A surface rich in glutamine, aspartate and proline is an awkward thing for an antibody to grip. Its polar groups are already well served by water, and a binder must replace the hydrogen bonds it displaces while finding enough nonpolar surface to bury. That was the problem posed by a patch of helices and loops on a DUF937 domain-containing protein from a Chloroflexota bacterium.

The target sequence, possibly a single domain of the protein, was: MFPFDQNNPQMYEQYAQAYQSGDHSGLDHNQLLDHVTQFMQYAPPGMQSGVLQQVFAQMGPQQRATFAQQAPAEYPMNGNDPQQMAQSFQQMGQQRPDLLGQLLGPGGLMSSPMAKMALTSIAGLAAGQMLQRR

The starting design was an antibody Fv: VH: QVQLQESGAEVMKPGASVKISCKATGYSITYLLIEWVKQRPGHGLEWIGEIFPRSGTTYYNEKFKGKATFTADTSSNTAYMQLSSLTSEDSAVYYCARLQSGAFYWGQGTTLTVSS VL: DIELTQSPATLSVTPGDSVSLSCRASQSIDDYLHWYQQKSHESPRLLIKYASTLESGIPSRFSGSGSGTDFTLSINSVETEDFGMYFCQQSDEMPLTFGGGTKLEIK

Computed backbone of the complex, before any changes:
Amino acid sequence: MFPFDQNNPQMYEQYAQAYQSGDHSGLDHNQLLDHVTQFMQYAPPGMQSGVLQQVFAQMGPQQRATFAQQAPAEYPMNGNDPQQMAQSFQQMGQQRPDLLGQLLGPGGLMSSPMAKMALTSIAGLAAGQMLQRR
Amino acid sequence: QVQLQESGAEVMKPGASVKISCKATGYSITYLLIEWVKQRPGHGLEWIGEIFPRSGTTYYNEKFKGKATFTADTSSNTAYMQLSSLTSEDSAVYYCARLQSGAFYWGQGTTLTVSS
Amino acid sequence: DIELTQSPATLSVTPGDSVSLSCRASQSIDDYLHWYQQKSHESPRLLIKYASTLESGIPSRFSGSGSGTDFTLSINSVETEDFGMYFCQQSDEMPLTFGGGTKLEIK
Repeated sequence: MFPFDQNNPQMYEQYAQAYQSGDHSGLDHNQLLDHVTQFMQYAPPGMQSGVLQQVFAQMGPQQRATFAQQAPAEYPMNGNDPQQMAQSFQQMGQQRPDLLGQLLGPGGLMSSPMAKMALTSIAGLAAGQMLQRR
Repeated sequence: QVQLQESGAEVMKPGASVKISCKATGYSITYLLIEWVKQRPGHGLEWIGEIFPRSGTTYYNEKFKGKATFTADTSSNTAYMQLSSLTSEDSAVYYCARLQSGAFYWGQGTTLTVSS
Repeated sequence: DIELTQSPATLSVTPGDSVSLSCRASQSIDDYLHWYQQKSHESPRLLIKYASTLESGIPSRFSGSGSGTDFTLSINSVETEDFGMYFCQQSDEMPLTFGGGTKLEIK
């Protein structure tokens, strides 16, 4: 099921639209986590880094600070350096998808609205790139 | 360290069913796809399908729909494949593999022999 | 389904020779192409992922190149432990598919 369900192309459009509108209210938190988890494992590393760099660059400084405060000790993040945050997040998602789930899953360390926003940003940007692949 | 251990070789009669287990040690199967592959001499490697253990979501190669059924038990860290209505065409080595960072990391294989 | 065509089917060489194995895809798969070695009575072993990334613990005499439809596995100075089967596999779309394999054997 890489990285999104190819048998459901409407899902790619749904994620891209949710990202652009900022409205993720119709998206399931567990499904978002599963798709982002699969993106971090099965998408090419260059696509992963490009998406993540954009996600963290577009966060406001306070959002990055909150995110960095909750980062696992194994994958430290500097809220003042979005590129370093993207690199650290990428390593975590590749090496320890369980820690990704603990950070961003339902009932995880990040608040549900912030977790869903981060997951939607990753999934939406990734979906946009997949739709452009033809 | 990290290993997938499959159940032992099976000899079965036509028409029976078999359930092959794939137990992981050294990592949790929950967040990684488990792949199933068939290998016969002269037919190469055939992908049967996959399961995402956290959600239980499966995807089957059309050639194996109705033949193979995948399950996973995250509490025992074990994935399963059931093959039904066995025929001699099902005689093969069956691999499970974890899909990590885009590539297969294989178990040792299970030999299935179907004979009357 | 994406067909992967490996050539040659058999390659007979002497230890110390350098070789190249071909894998061609029926449509572009970008760099979603992986290489495995399978020795007799063993399970496949990962060599190269994403066309060119060498797996940890694999000798540096192995390398991969290509993108799109044409891919190559190269072995500089073949050693006796390298003889066996080599398979390519694509992960661009389902169903996942494998090439028919290239047998590397001693001349």

All structures and outcomes described here came from computation, and none was measured in an experiment. Residues are numbered sequentially along each chain, without an antibody numbering scheme. Binder residues are marked VH or VL, and each trial was compared with the template, the best design up to that point.

## Trial 1: VH 52 and VL 50

VH Phe52Lys with VL Tyr50Arg ranked far lower than the starting design. VH Phe52 had rested against target Asp34 and Gln38, while VL Tyr50 covered target Pro45 and hydrogen-bonded to the backbone of target Tyr42. With both rings replaced by flexible cations, the complex could not be modelled reliably. Lost aromatic packing was a plausible cause, though neither mutation was tested alone.

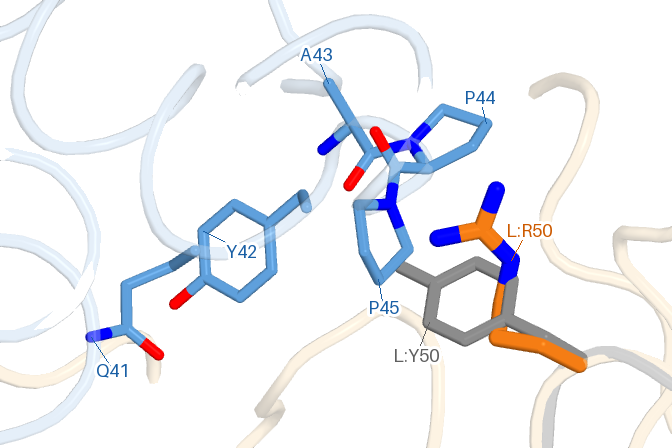
VL Tyr50Arg laid onto the earlier pose near target Tyr42 and Pro45, with the old side chain gray, the new one orange and target residues blue. Throughout, dashed lines are the polar contacts of just the one model drawn; the text goes by what most predictions agree on, which may be fewer bonds.

## Trial 2: Neighbors in CDR-H1

Combining VH Tyr31Val and VH Leu32Tyr was predicted to impair binding severely. VH Tyr31 had reached target Thr37, Pro97 and Asp98, and VH Leu32 had touched target Gln41. No convincing binding mode emerged for the variant. Valine may have been too short, tyrosine too bulky, or both.

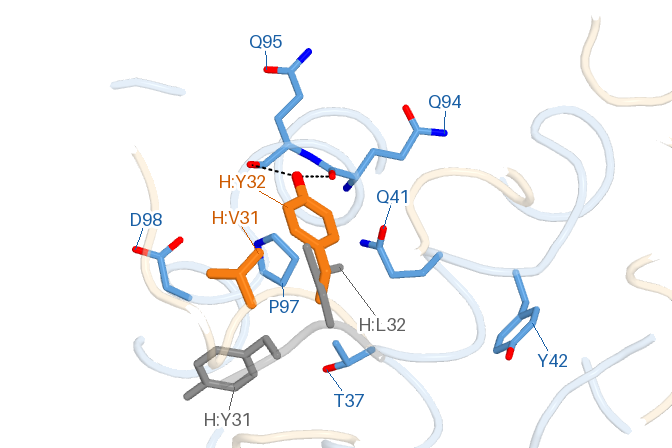
VH Tyr31Val and Leu32Tyr near target Thr37, Gln41, Pro97 and Asp98.

## Trial 3: VH 32 and VL 92

The variant carrying VH Leu32Asp and VL Asp92Gly was expected to be a much weaker binder. The new aspartate only grazed target Pro97 instead of packing against target Gln41, and the glycine lost faint contacts with target Phe2 and Arg133. The binder shifted, and VH Leu33 and Leu99 gave up their backbone hydrogen bonds to target Tyr42. A charge in place of leucine may have been costly, but the effects could not be separated.

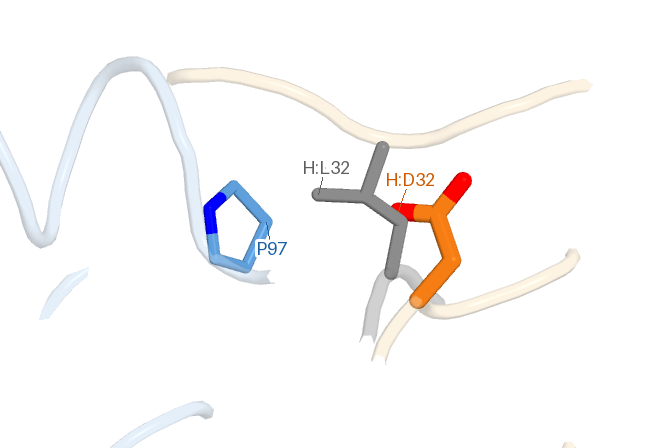
VH Leu32Asp near target Pro97, with the old binder laid onto the new pose.

## Trial 4: VH 99 in CDR-H3

VH Leu99Val was predicted to be strongly deleterious. Leucine had packed against target Tyr42 and bonded to it through the backbone. Valine touched target Gln41 and Tyr42 without that bond, and CDR-H1 lost contacts too, including VH Tyr31 against target Thr37. A shorter side chain that branches next to the backbone probably changed how the loops sat on the helix.

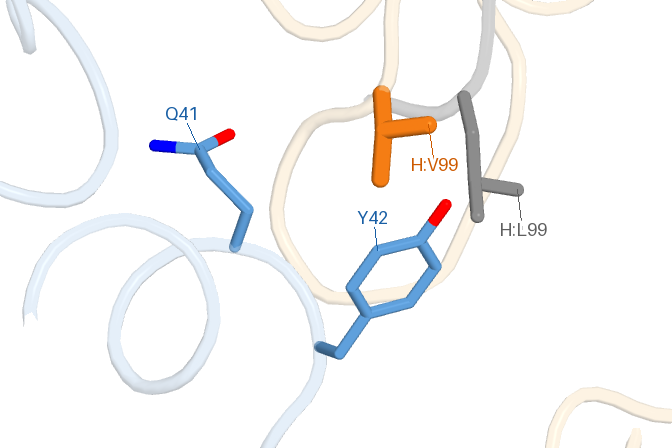
VH Leu99Val beside target Gln41 and Tyr42.

## Trial 5: VH 101 and VL 32

Introducing VH Ser101Asp and VL Tyr32Glu was expected to reduce affinity sharply. The serine's backbone had hydrogen-bonded to target Gln41, and the tyrosine had lain against target Pro44. The variant had no dependable placement on the target, which left open whether one new carboxylate or both caused the trouble.

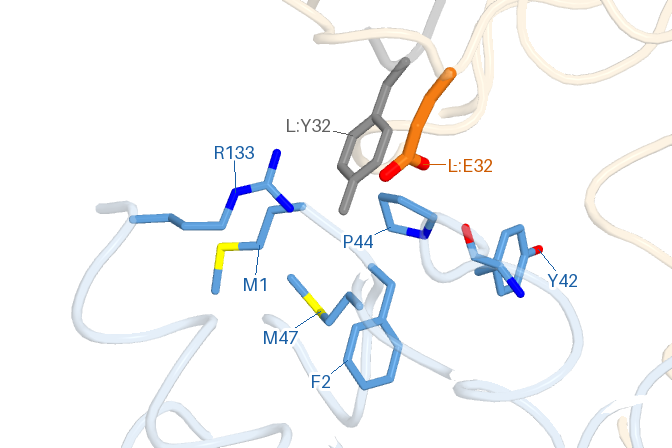
VL Tyr32Glu near target Met1, Pro44 and Arg133.

## Trial 6: The hydroxyl of VH 31

VH Tyr31Phe was predicted to be neutral. The ring still met target Pro97 and Asp98 but no longer target Thr37, while VH Gln100 gained a hydrogen bond to the backbone of target Gln94. The hydroxyl therefore seemed dispensable as long as the ring remained. The starting design stayed the template.

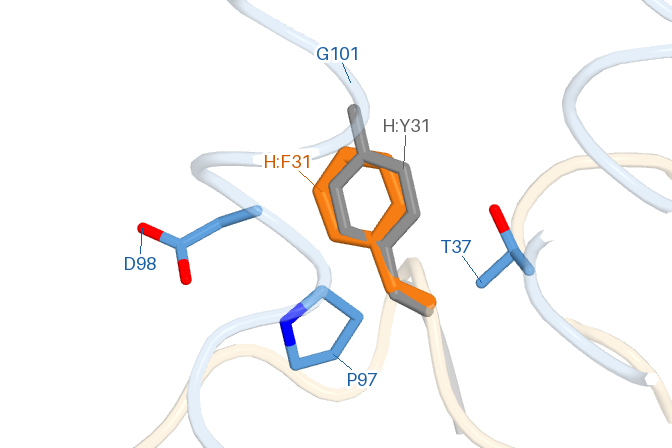
VH Tyr31Phe among target Thr37, Pro97, Asp98 and Gly101.

## Trial 7: VL 91 in CDR-L3

With VL Ser91Glu, the design ranked far lower. Serine had only brushed target Phe2, whereas glutamate packed against it. That extra contact did not account for the drop. One possibility was that the carboxylate lost water beside a nonpolar ring without finding a partner.

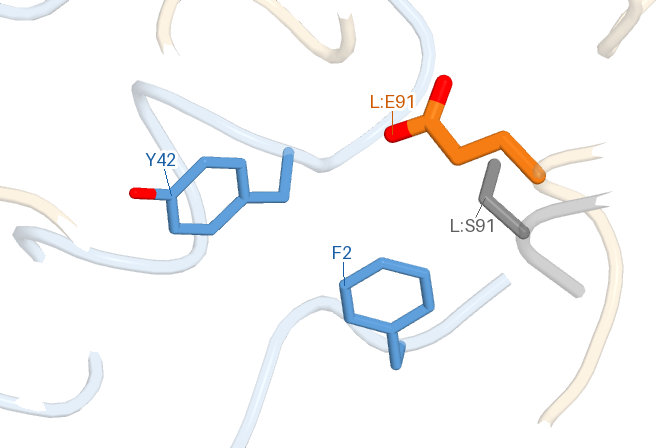
VL Ser91Glu near target Phe2 and Tyr42.

## Trial 8: VH 54 in CDR-H2

VH Arg54Lys was predicted to impair binding. Arginine had formed a salt bridge with target Asp34 and a hydrogen bond with target Asn30. Lysine made neither, simply leaning on target Asn30 and Pro106 as the binder shifted. Positive charge alone was apparently insufficient, perhaps because lysine lacks the reach and spread of donors that a guanidinium group offers.

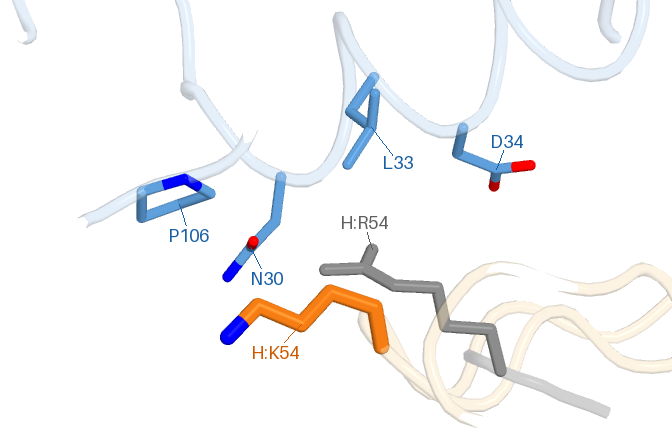
VH Arg54Lys near target Asn30, Asp34 and Pro106.

## Trial 9: VH 57 and VL 32

VH Thr57Ser together with VL Tyr32Glu was expected to enhance affinity greatly, and this variant became the template. Neither threonine nor serine at VH 57 made steady contact, and the glutamate packed against target Pro44 as tyrosine had. Elsewhere, the backbone of VH Tyr31 gained a hydrogen bond to target Gln41, while VH Leu33 and Leu99 lost theirs to target Tyr42.

These contacts did not readily explain so large a gain, and neither mutation could claim it alone. Because VL Glu32 was accommodated here, suspicion for trial 5 fell more heavily on VH Ser101Asp.

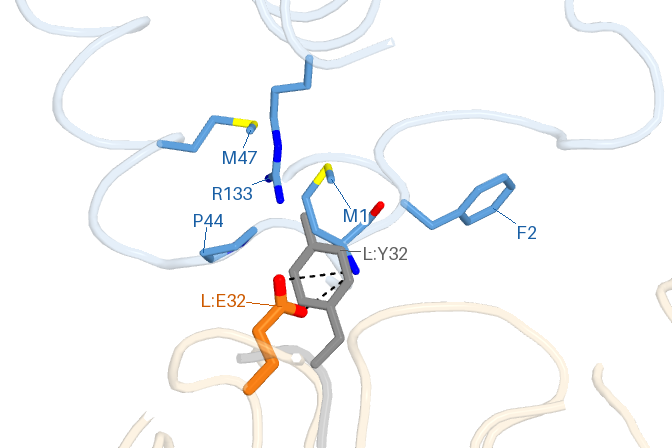
VL Tyr32Glu near target Met1, Phe2, Pro44 and Arg133.

## Trial 10: Charge at VH 31

VH Tyr31Glu ranked far below the new template. Tyrosine had been nestled among target Thr37, Pro97, Asp98 and Gly101, but glutamate yielded no trustworthy complex. It removed the ring and would have brought a negative charge toward target Asp98. Alongside the tolerated phenylalanine, this suggested a preference for an aromatic side chain.

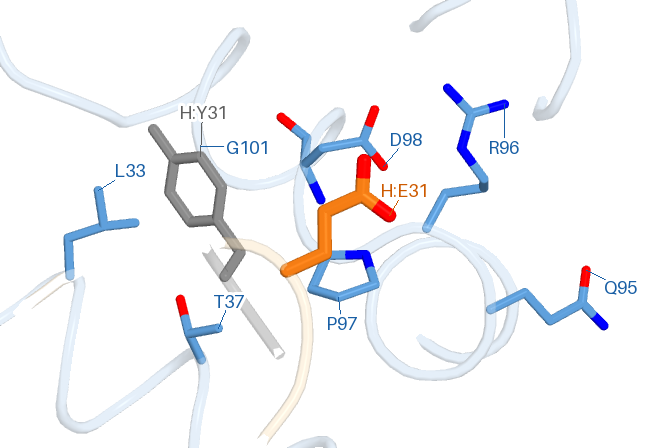
VH Tyr31Glu laid onto the earlier pose near target Thr37, Pro97 and Asp98.

## Trial 11: VH 59 in CDR-H2

VH Tyr59Asp was predicted to be beneficial and was carried forward. Tyrosine had packed against target Gln6, while aspartate sat near the like charge of target Asp5, which would not explain a gain. The benefit may have been indirect: VH Leu32 and Leu99 now packed against target Gln41, and VH Gln100 bonded to the backbone of target Gln94, although CDR-H1 lost backbone hydrogen bonds to target Gln41.

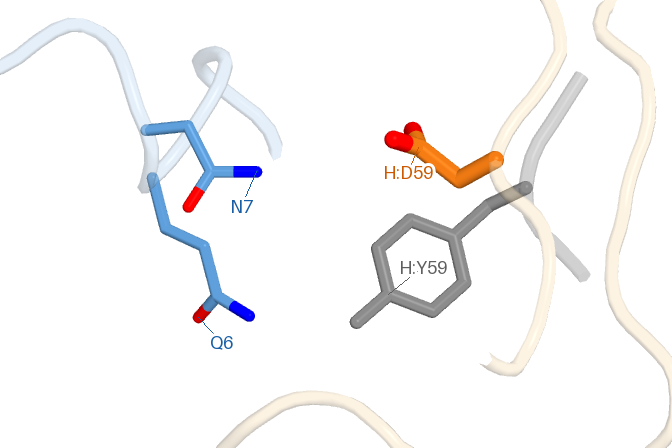
VH Tyr59Asp near target Gln6 and Asn7.

## Trial 12: VH 33 and VH 52

Pairing VH Leu33Ile with VH Phe52Pro was expected to give a much weaker binder. The leucine had contacted target Gln38 and Tyr42, and the phenylalanine had spanned target Asp34, Thr37 and Gln38. The variant could not be placed with confidence. Proline removes the ring and constrains the backbone, making it the likelier culprit, but isoleucine's different branching could also have mattered.

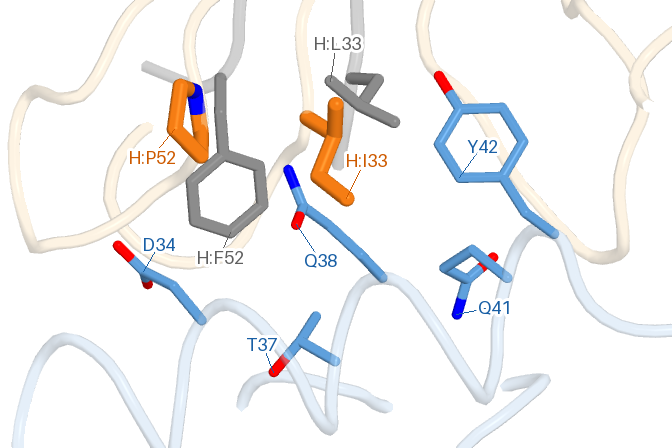
VH Leu33Ile and Phe52Pro near target Asp34, Thr37, Gln38 and Tyr42.

## Trial 13: A nonpolar side chain at VH 54

VH Arg54Leu was predicted to be highly deleterious. Leucine touched target Asn30 but could replace neither the hydrogen bond to it nor the salt bridge to target Asp34. As with lysine, the binder shifted and VH Tyr31 came away from target Thr37 and Pro97. Arginine thus appeared to help hold the neighboring CDR-H1 in register.

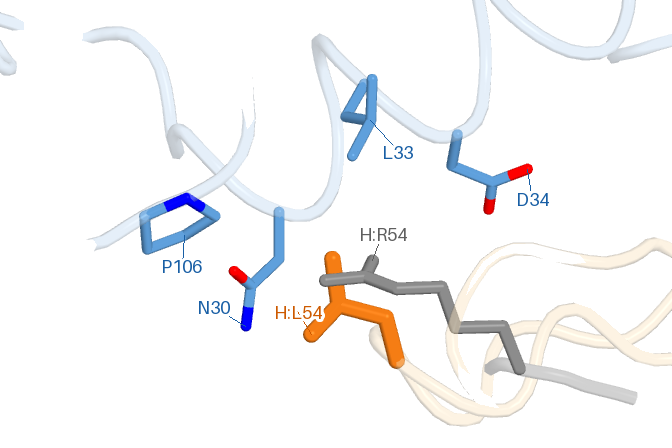
VH Arg54Leu near target Asn30, Leu33 and Asp34.

## Trial 14: Charge at VL 92

VL Asp92Gln left the ranking essentially unchanged and was not kept. Aspartate had a salt bridge with target Arg133 and a backbone hydrogen bond with target Met1, whereas glutamine only skimmed the arginine. The loss may have been cheap because VL Asp30 and Glu32 also paired with target Arg133 in the template.

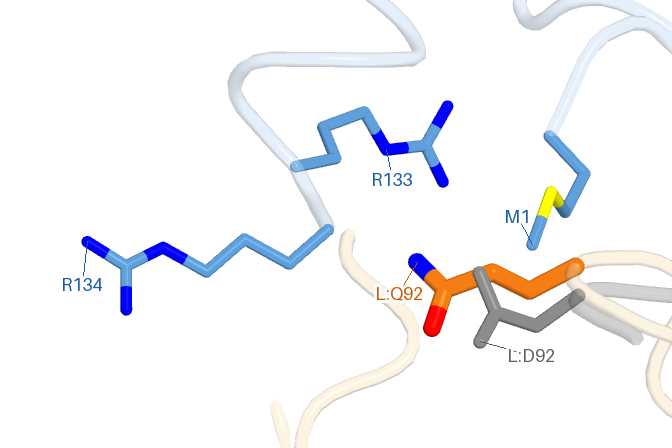
VL Asp92Gln near target Met1, Arg133 and Arg134.

## Trial 15: VH 102 in CDR-H3

VH Gly102Gln was expected to reduce affinity substantially. Glycine had shared a backbone-to-backbone hydrogen bond with target Gln41. Glutamine bonded to the backbone of target Tyr42 instead, and VH Glu50 lost its hydrogen bond to that tyrosine. The loop probably relied on glycine's small size or backbone freedom to approach so closely.

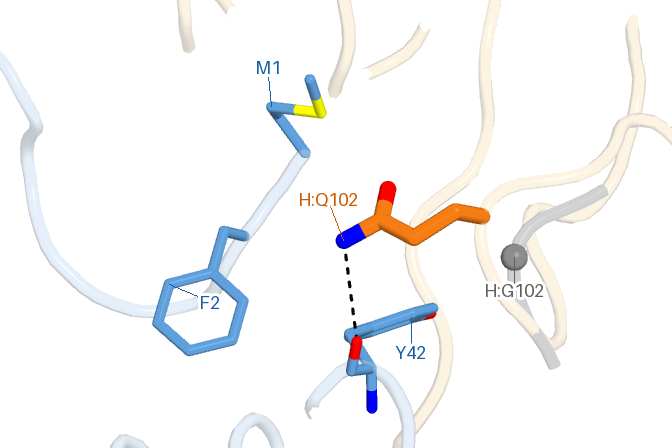
VH Gly102Gln near target Met1, Phe2 and Tyr42, with the old binder laid onto the new pose.

## Trial 16: VH 52 and VL 91

VH Phe52Tyr with VL Ser91Lys was predicted to be neutral, so the template stood. The tyrosine kept the packing against target Asp34 and Gln38 and added a hydrogen bond to the former. Lysine, where serine had made only glancing contact, packed against target Tyr42 and bonded to its backbone. However, VL Tyr50 lost its bonds to the backbone of target Tyr42 and Ala43, so gains and losses may have cancelled.

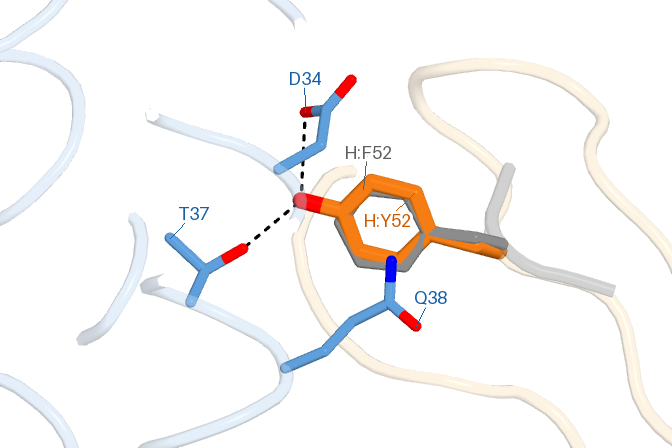
VH Phe52Tyr beside target Asp34, Thr37 and Gln38.

## Trial 17: VL 93 in CDR-L3

VL Glu93Asn ranked level with the template and was not adopted. Glutamate had lightly touched target Met1 and Gln6. Asparagine packed against the methionine, while VL Met94 lost a backbone hydrogen bond to target Gln6. This position seemed to contribute little either way.

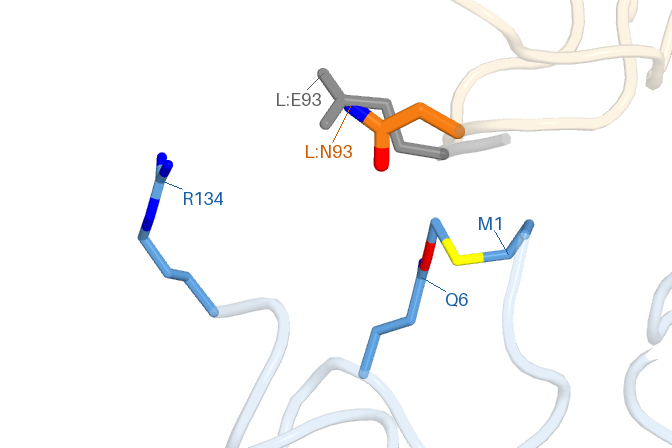
VL Glu93Asn near target Met1, Gln6 and Arg134.

## What the target asks of a binder

The best design was the one from trial 11, carrying VH Thr57Ser, VH Tyr59Asp and VL Tyr32Glu. It ranked far higher than the start, and its interface was modelled with confidence.

Its sequence was: VH: QVQLQESGAEVMKPGASVKISCKATGYSITYLLIEWVKQRPGHGLEWIGEIFPRSGSTDYNEKFKGKATFTADTSSNTAYMQLSSLTSEDSAVYYCARLQSGAFYWGQGTTLTVSS VL: DIELTQSPATLSVTPGDSVSLSCRASQSIDDELHWYQQKSHESPRLLIKYASTLESGIPSRFSGSGSGTDFTLSINSVETEDFGMYFCQQSDEMPLTFGGGTKLEIK

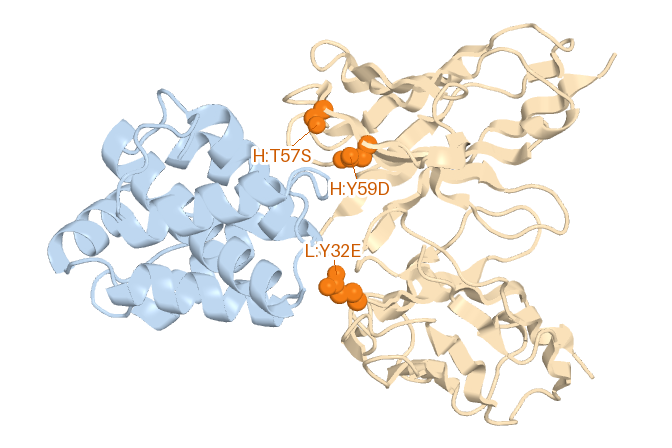
The final complex, with the target pale blue, the binder pale orange and side chains that differ from the start shown as orange spheres.

The predictions favored a binder built around target Gln41 and Tyr42. VH Leu32, Leu33 and Leu99 and VL Met94 and Leu96 supplied nonpolar packing there, VH Glu50 and VL Tyr50 supplied hydrogen bonds, and the backbone of VH Ser101 and Gly102 met target Gln41. Single mutations supported leucine at VH 99, glycine at VH 102, an aromatic ring at VH 31 against target Pro97, and arginine at VH 54 for target Asn30 and Asp34.

Evidence from paired mutations was less direct, but it favored keeping a ring at VH 52 and combining VH Ser57 with VL Glu32. In the final model, that glutamate bonded to the backbone of target Met1 and joined VL Asp30 and Asp92 around target Arg133. Aspartate was preferred to tyrosine at VH 59 for unclear reasons, while VL 92 and 93 each tolerated a neutral amide.

The predictions argued against glutamate at VH 31 or VL 91 and, more tentatively, aspartate at VH 32 or 101. They also warned against adding bulk at VH 102 and against seemingly conservative swaps, such as VH Leu99Val and Arg54Lys, where the exact shape of the side chain appeared to matter.